Biochemist: The target is a Rap1a/Tai family immunity protein from Pseudomonadota: MSGAELITLLQGKGADGLCASEQCRSLSIARANAYIQGAADTSRGQWCGQGQILPHELADRVTSHLQQMPQERLQQNASSLVVEGLRTAFPCERQALHGGIGQSRGN

The starting binder is a nanobody: EVQLVESGGGVVQPGGSLRLSCAASGFTFSRYAMSWVRQAPGKGPEWVSSIGSFSGLTLYADSVKGRFTISRDNSKNTLYLQMNSLRPEDTALYYCARDGFGLFYYYGLSFYDHSSQGTLVTVSS

Structure prediction before any mutation:
């Protein structure tokens, strides 16, 4: 999914932005959180502080990151934007351990 | 110990405004999403609004959207609800709650691990 679709889900609007019920809004947010947790699990070497971060802080920090992005960037793959947000919010002290992977390019 | 203490309730006429406050202590307020919940006489709890901790993402029930504004001040450990254009159907006990599972909107269920006692808001002519 795109970053734009992910932020729409985080806002409780559903995949199409047309949520009209509390159940739809709750499902929307739960899907977004599950997506973020999956991306976080597969990117553990790219960000730090695991074990000290509350489960909900991942979604909160990713939301903040997406909110700051121009619409063009939000069309990119959501998992890449999630990992970028996590690296920004939870940086590692030594960049040498990341092999120089500092950013993804916006296209 | 986690404590949430709300204030600002009272009696107002339809079309009036009130601002509720919720003072938090005993936990790192800036790390938790917070919510307002209300319970009208003879009814079950109704979620009103939520706000994210870092993101500031706000969510509103359809019944209050456009009239109520949730906010927070992390430097004062305080949650707010600005209620404008009040209607008789807004009459309820209002309480604040800490989201134990983060920035999740949960239908009909309280996943809140702590809540306040509540402050009464009465809207009548």
């Amino acid at each position: 999914m795109s970053g734009a679709e992910l932020i729409t889900l985080l806002q409780g609007k559903g995949a199409d932005g047309l949520c009209a019920s509390e159940q739809c809004r709750s499902l929307s947010i739960a899907r977004a959180n599950a997506y973020i947790q999956g991306a976080a699990d597969t990117s553990r070497g790219q960000w730090c502080g695991q074990g000290q971060i509350l489960p909900h802080e991942l979604a909160d920090r990713v939301t903040s990151h997406l909110q700051q992005m121009p619409q063009e960037r939000l069309q990119q793959n959501a998992s890449s934007l999630v990992v970028e947000g996590l690296r920004t919010a939870f940086p590692c002290e030594r960049q040498a351990l990341h092999g120089g992977i500092g950013q993804s390019r916006g296209n | 110990e986690v404590q949430l203490v709300e204030s600002g309730g009272g009696v107002v006429q339809p079309g009036g405004s009130l601002r509720l406050s919720c003072a938090a202590s005993g936990f790192t307020f800036s790390r938790y999403a917070m919510s307002w919940v209300r319970q009208a006489p003879g009814k079950g709890p109704e979620w009103v609004s939520s706000i994210g901790s870092f993101s500031g993402l706000t969510l509103y029930a359809d019944s209050v959207k456009g009239r109520f504004t949730i906010s927070r001040d992390n430097s004062k450990n305080t949650l707010y609800l600005q209620m404008n254009s009040l209607r008789p159907e807004d009459t309820a006990l209002y309480y604040c709650a800490r989201d134990g599972f983060g920035l999740f909107y949960y239908y009909g269920l309280s996943f809140y691990d702590h809540s306040s006692q509540g402050t009464l808001v009465t809207v009548s002519s």

Where does it sit?

Structural biologist: On a mostly helical site, including target Gln11, Arg25 to Ile29, and Gln52 to Ser64. Numbering is sequential along each chain, with no antibody scheme. All structures and binding effects here are computed rather than measured.

Biochemist: The first mutant changes binder Gly102 to Ile and Tyr105 to Phe. The originals graze target His56 and Ile29, respectively. What is the net effect?

Structural biologist: Essentially none is predicted, so neither edit stays. Ile102 rests against target Asn33, His56 and Ala59, while Phe105 finds no steady partner and binder Phe54 loses target Ser64. Gains and losses may cancel.

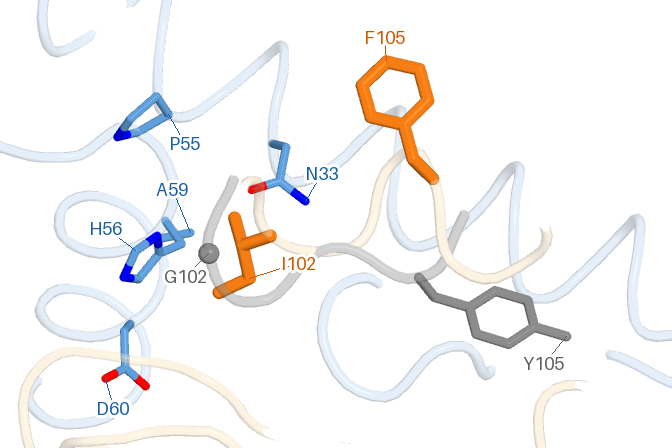
Gly102 to Ile and Tyr105 to Phe near target Asn33, His56 and Ala59, with old side chains gray (overlaid on the new pose), new ones orange and target residues blue. The close-ups each come from a single predicted structure, whose polar contacts are dashed; a bond that most other predictions lack is treated as absent in the text.

Biochemist: Does Gly52 to Arg with Gly102 to Ile favour binding? These glycines only brush target Asp60 and His56.

Structural biologist: It favours predicted binding and becomes the running best. Arg52 lies against target Ala59 and Asp60, while Ile102 has no lasting contact. Binder Trp47 gains target Arg25, though binder Ser55 loses its packing against Asp60. Filling space at 52 probably helps, but that edit isn't isolated.

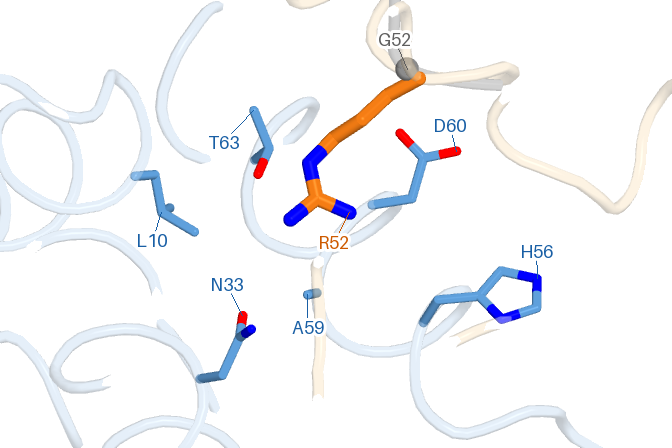
Gly52 to Arg near target Ala59 and Asp60.

Biochemist: Binder Ser55 hydrogen-bonds to target Asp60, which that arginine also touches. Do Arg52 to Leu and Ser55 to Asp tighten or loosen the complex?

Structural biologist: They loosen the modelled complex greatly, leaving no reliable pose. A carboxylate at 55 may repel Asp60.

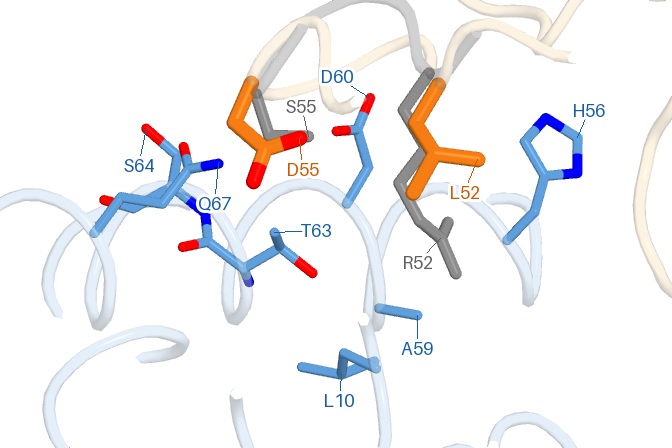
Arg52 to Leu and Ser55 to Asp, overlaid on the earlier pose, near target Asp60.

Biochemist: Binder Ser53 also bonds to target Asp60, through its backbone. Is binding preserved with Ser53 to Met and Ser55 to Gly?

Structural biologist: No, predicted binding falls sharply, and the placement becomes uncertain. Glycine removes a hydroxyl that bonds to Asp60, and methionine may crowd the loop.

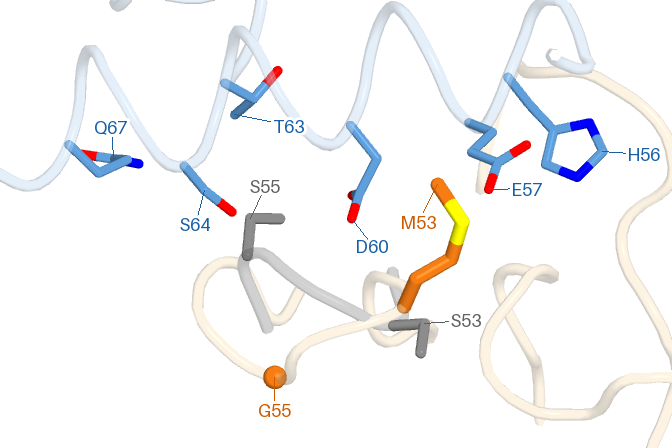
Ser53 to Met and Ser55 to Gly near target Asp60 and Thr63.

Biochemist: True or false: Arg52 to Pro with Ser53 to Lys, replacing two partners of target Asp60, would cost binding.

Structural biologist: True, a large loss is predicted, with no dependable pose. Proline could distort the loop, or lysine might not fit.

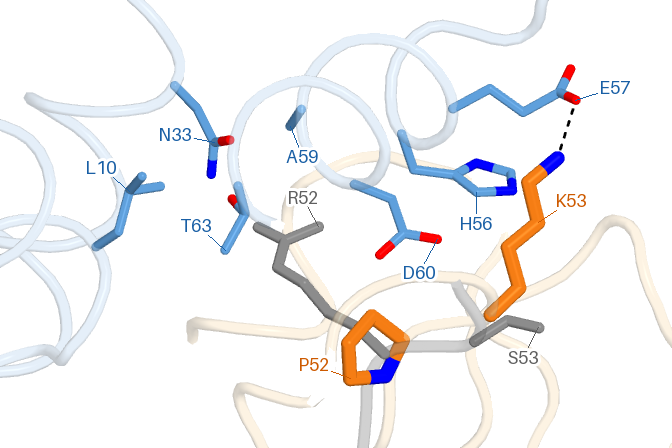
Arg52 to Pro and Ser53 to Lys near target His56 and Asp60.

Biochemist: Binder Leu57 touches target Leu10, Gln11 and Thr63; binder Tyr106 has no steady partner. What is the net effect of Leu57 to Val and Tyr106 to His?

Structural biologist: A net loss in predicted binding. Val57 only skims target Thr63 and Gln67, and His106 grazes Ser26. Valine seems too short to replace leucine's packing.

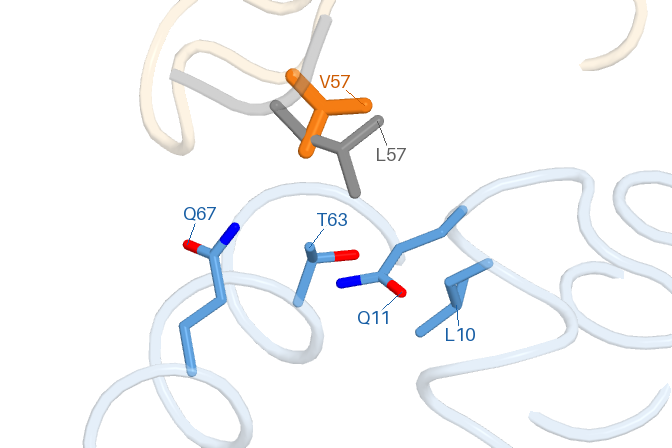
Leu57 to Val near target Leu10, Gln11 and Thr63.

Biochemist: Binder Arg31 forms a salt bridge with target Glu57 and bonds to Gln52's backbone; binder Leu59 touches target Gln11 and Ile29. Do Arg31 to Glu and Leu59 to His favour binding?

Structural biologist: They strongly disfavour it in the model, which yields no trustworthy pose. Glutamate probably turns attraction to Glu57 into repulsion, though histidine may contribute.

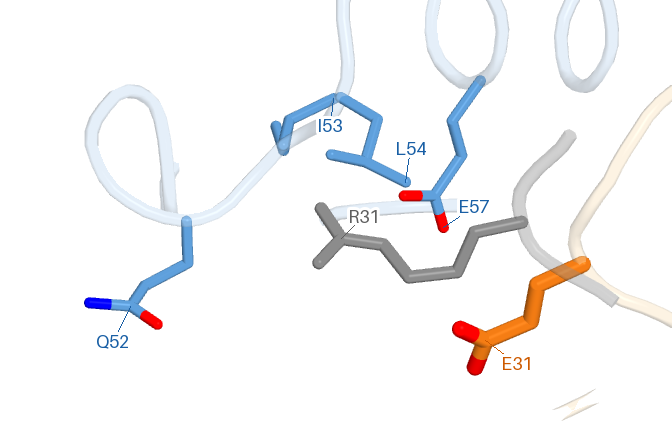
Arg31 to Glu near target Gln52 and Glu57.

Biochemist: Do Leu59 to Lys and Phe104 to Pro tighten or loosen things? Both originals contact target Ile29.

Structural biologist: The computed complex is much looser, with no clear placement. Both edits plausibly remove hydrophobic cover from Ile29, and proline may reshape its loop.

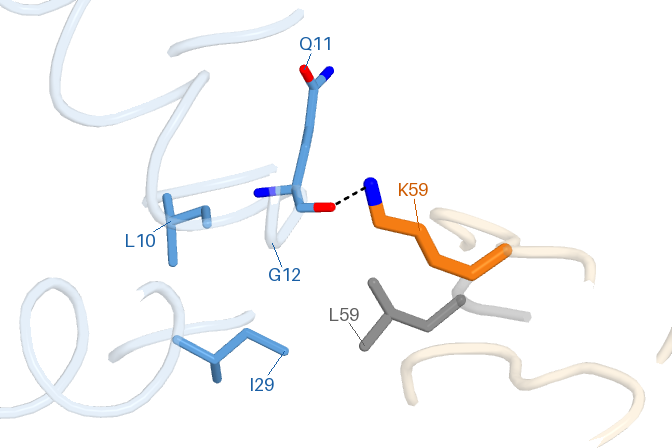
Leu59 to Lys near target Gln11 and Ile29.

Biochemist: Is binding preserved with Ser55 to Asn and Tyr105 to His? The serine bonds to target Asp60; the tyrosine now bonds to target Gln37 and touches Pro55.

Structural biologist: No, it's predicted to be greatly reduced, without a convincing pose. Both replacements can hydrogen-bond, but perhaps with unsuitable reach.

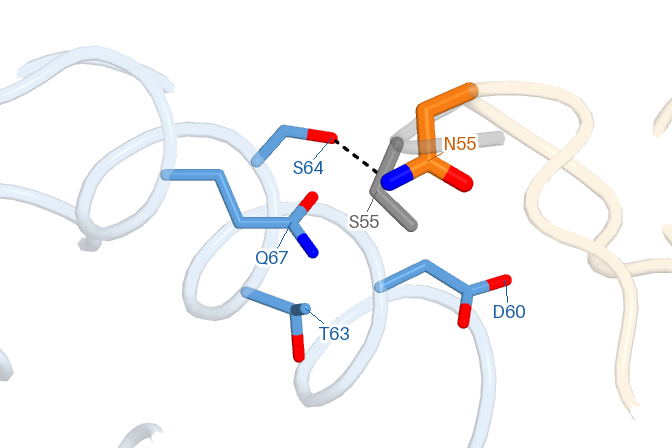
Ser55 to Asn near target Asp60 and Ser64.

Biochemist: True or false: Ser55 to Phe with Leu57 to Tyr would cost binding. Both originals lean on target Thr63.

Structural biologist: True, much of the predicted binding goes, and no credible pose emerges. Two aromatic rings may overcrowd that helix face.

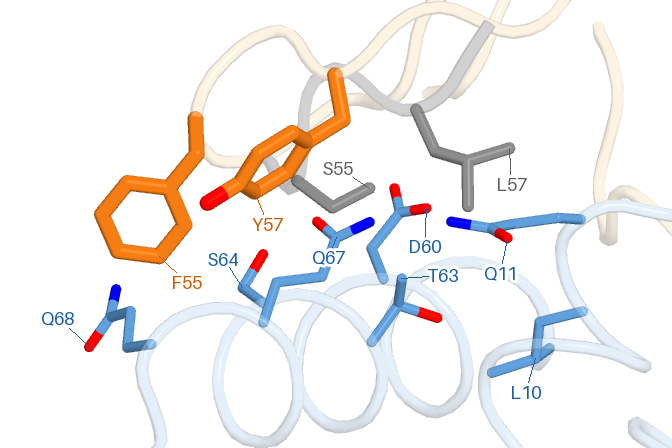
Ser55 to Phe and Leu57 to Tyr near target Asp60, Thr63 and Gln67.

Biochemist: Binder Phe54 lies against target Arg61 and Ser64, and binder Phe101 against target Pro55 and His56. What is the net effect of Phe54 to Met and Phe101 to Tyr?

Structural biologist: A large computed loss, with the pose unresolved. Position 54 may need a flat ring, or 101 may lack room for a hydroxyl.

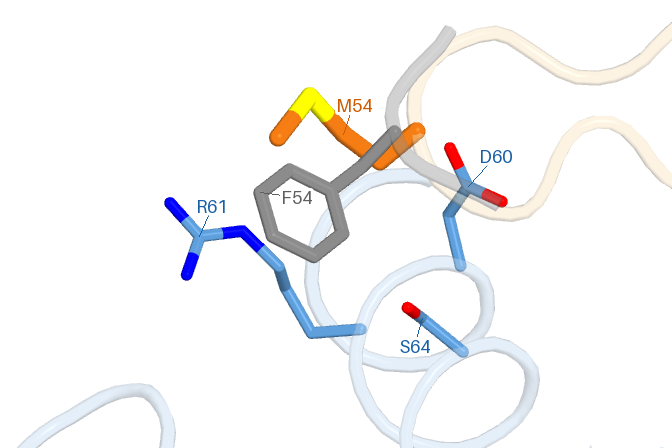
Phe54 to Met near target Arg61 and Ser64.

Biochemist: Do Arg52 to Lys and Gly100 to Arg favour binding? The original arginine touches target Ala59 and Asp60; the glycine grazes His56.

Structural biologist: They disfavour predicted binding. Lys52 keeps Asp60 but loses Ala59, while Arg100's backbone bonds to His56. Those contacts don't clearly explain the decline.

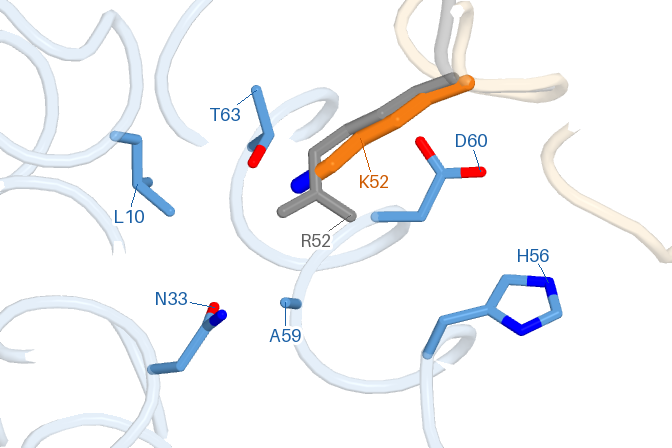
Arg52 to Lys near target Ala59 and Asp60.

Biochemist: Do Leu57 to Tyr and Leu103 to Ala tighten or loosen the complex? The first leucine contacts target Leu10, Gln11 and Thr63; the second brushes Asn33.

Structural biologist: They loosen it severely in the model, leaving the placement doubtful. Tyrosine at 57 is again suspect, though again not isolated.

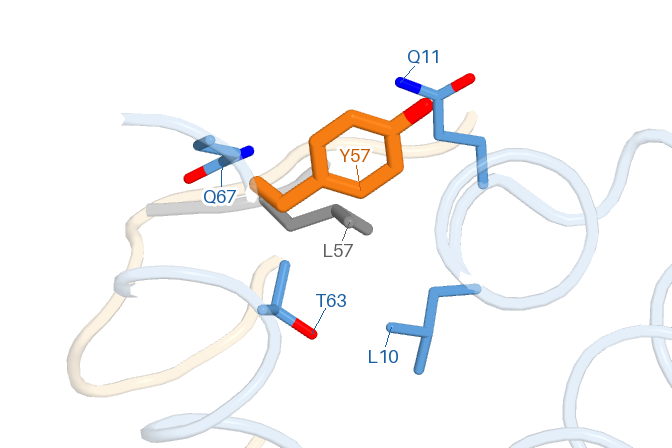
Leu57 to Tyr near target Gln11 and Thr63.

Biochemist: Is binding preserved with Arg52 to Leu, beside target Ala59 and Asp60, and Leu109 to Ser, where there's no steady contact?

Structural biologist: Yes, essentially preserved in the prediction, and the running best stays. Leu52 still touches Asp60, although binder Arg31 loses target Leu54. So charge at 52 seems dispensable, which points to Ser55 to Asp as the trouble in the earlier Leu52 mutant.

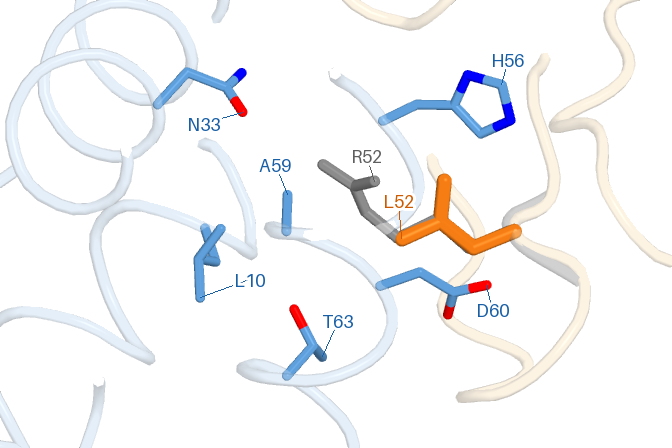
Arg52 to Leu near target Ala59 and Asp60.

Biochemist: True or false: Ala33 to Thr with Ser53 to Asn would cost binding. The alanine skims target His56; the serine's backbone bonds to Asp60.

Structural biologist: True, predicted binding drops. Both contacts persist, so they don't account for it.

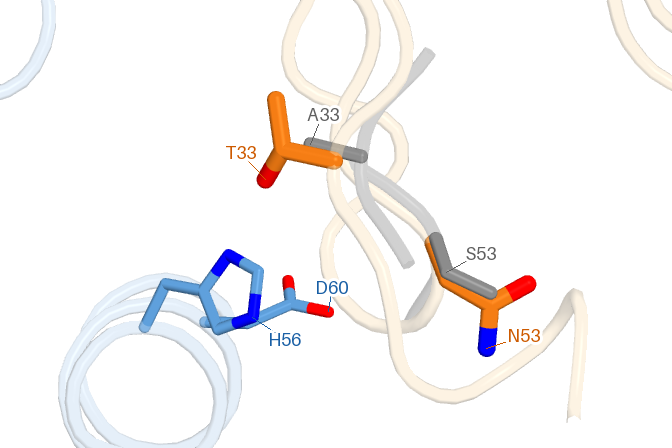
Ala33 to Thr and Ser53 to Asn near target His56 and Asp60.

Biochemist: What is the net effect of Ser53 to Thr, at that same backbone bond, and Phe111 to Trp, where the phenylalanine has no steady partner?

Structural biologist: A net gain in predicted binding, making this the running best. Thr53 keeps the bond, and Trp111 has no steady partner either. Binder Trp47 gains target Glu22, binder Ile102 reaches target Ile29, and binder Phe101's backbone bonds to target Asn33. Either edit might help indirectly by adjusting the loops.

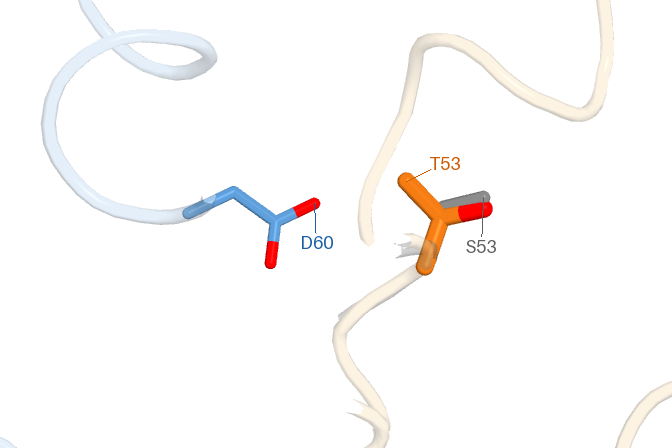
Ser53 to Thr beside target Asp60.

Biochemist: Binder Leu57 now touches target Gln11 and Thr63, and binder Tyr106 touches target Ser26 and Leu27. Do Leu57 to Trp and Tyr106 to Gly tighten or loosen the complex?

Structural biologist: They greatly loosen the modelled complex. Trp57 adds target Ile7, Leu10 and Gln67, but Gly106 holds nothing, binder Phe101 loses target Asn33 and His56, and binder Tyr105 loses target Glu22. Bulk at 57 may shift the binder, or glycine may unsettle the long loop.

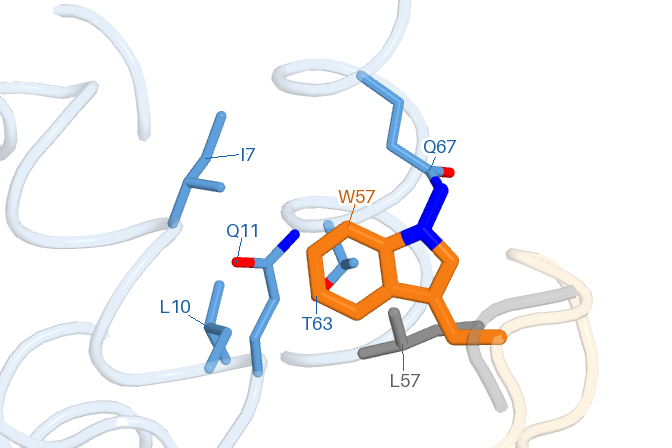
Leu57 to Trp near target Ile7, Leu10 and Gln67.

Biochemist: Is binding preserved with Arg31 to His and Leu57 to Ser? The arginine pairs with target Glu57; the leucine meets Gln11 and Thr63.

Structural biologist: No, computed binding is far weaker, with no secure pose. Short, mostly neutral histidine probably can't keep the salt bridge, and serine offers little packing.

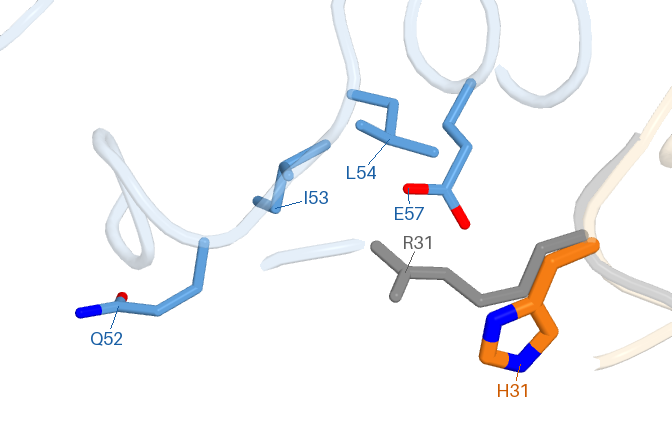
Arg31 to His, overlaid on the earlier pose, near target Gln52 and Glu57.

Biochemist: True or false: Arg31 to Val with Ser55 to Asn, replacing partners of target Glu57 and Asp60, would cost binding.

Structural biologist: True, the predicted loss is large and the pose unreliable. Valine cannot form a salt bridge, and asparagine may fit poorly beside Asp60.

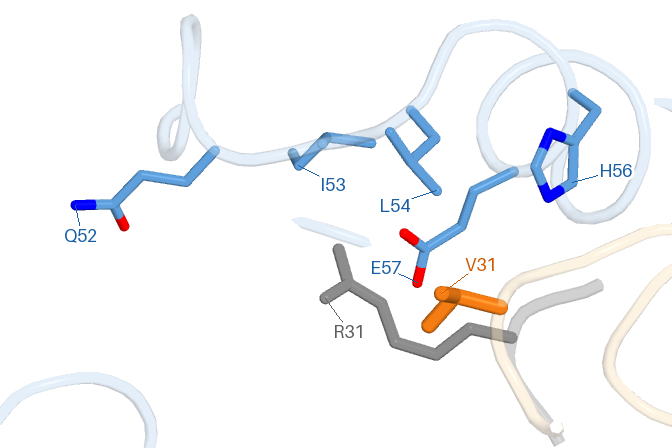
Arg31 to Val near target Leu54 and Glu57.

Biochemist: Which design is best overall?

Structural biologist: The one carrying Gly52 to Arg, Ser53 to Thr, Gly102 to Ile and Phe111 to Trp: EVQLVESGGGVVQPGGSLRLSCAASGFTFSRYAMSWVRQAPGKGPEWVSSIRTFSGLTLYADSVKGRFTISRDNSKNTLYLQMNSLRPEDTALYYCARDGFILFYYYGLSWYDHSSQGTLVTVSS

Its predicted binding is far better than the starting design's, with moderate confidence in the interface.

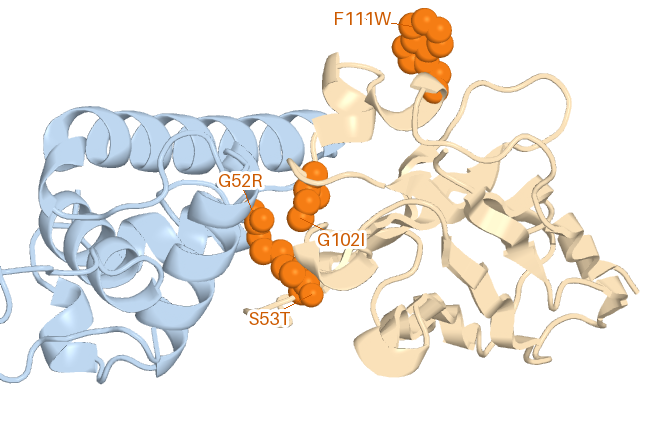
The final complex, target pale blue and binder pale orange, with side chains that differ from the start as orange spheres.

Biochemist: So what does this target want from a binder?

Structural biologist: The predictions favour a loop fitted around target Asp60, with backbone hydrogen bonds from binder Thr53, Phe54 and Ser55, plus a small hydroxyl side chain at 55. Binder position 52 seems to need packing more than charge. They also favour arginine at binder 31 for target Glu57 and Gln52, and medium-sized leucines at binder 57 and 59 against target Gln11. In the binder's long loop, aromatic and hydrophobic side chains supply the packing: Phe101 on target Pro55 and His56, Ile102 on target Ile29, and Tyr106 on target Ser26 and Leu27.

In the binder, they argue against replacing Arg31 or Ser55, shrinking Leu57 or making it aromatic, and putting proline into the contact loops. Because the edits come in pairs, each single-position preference remains an inference.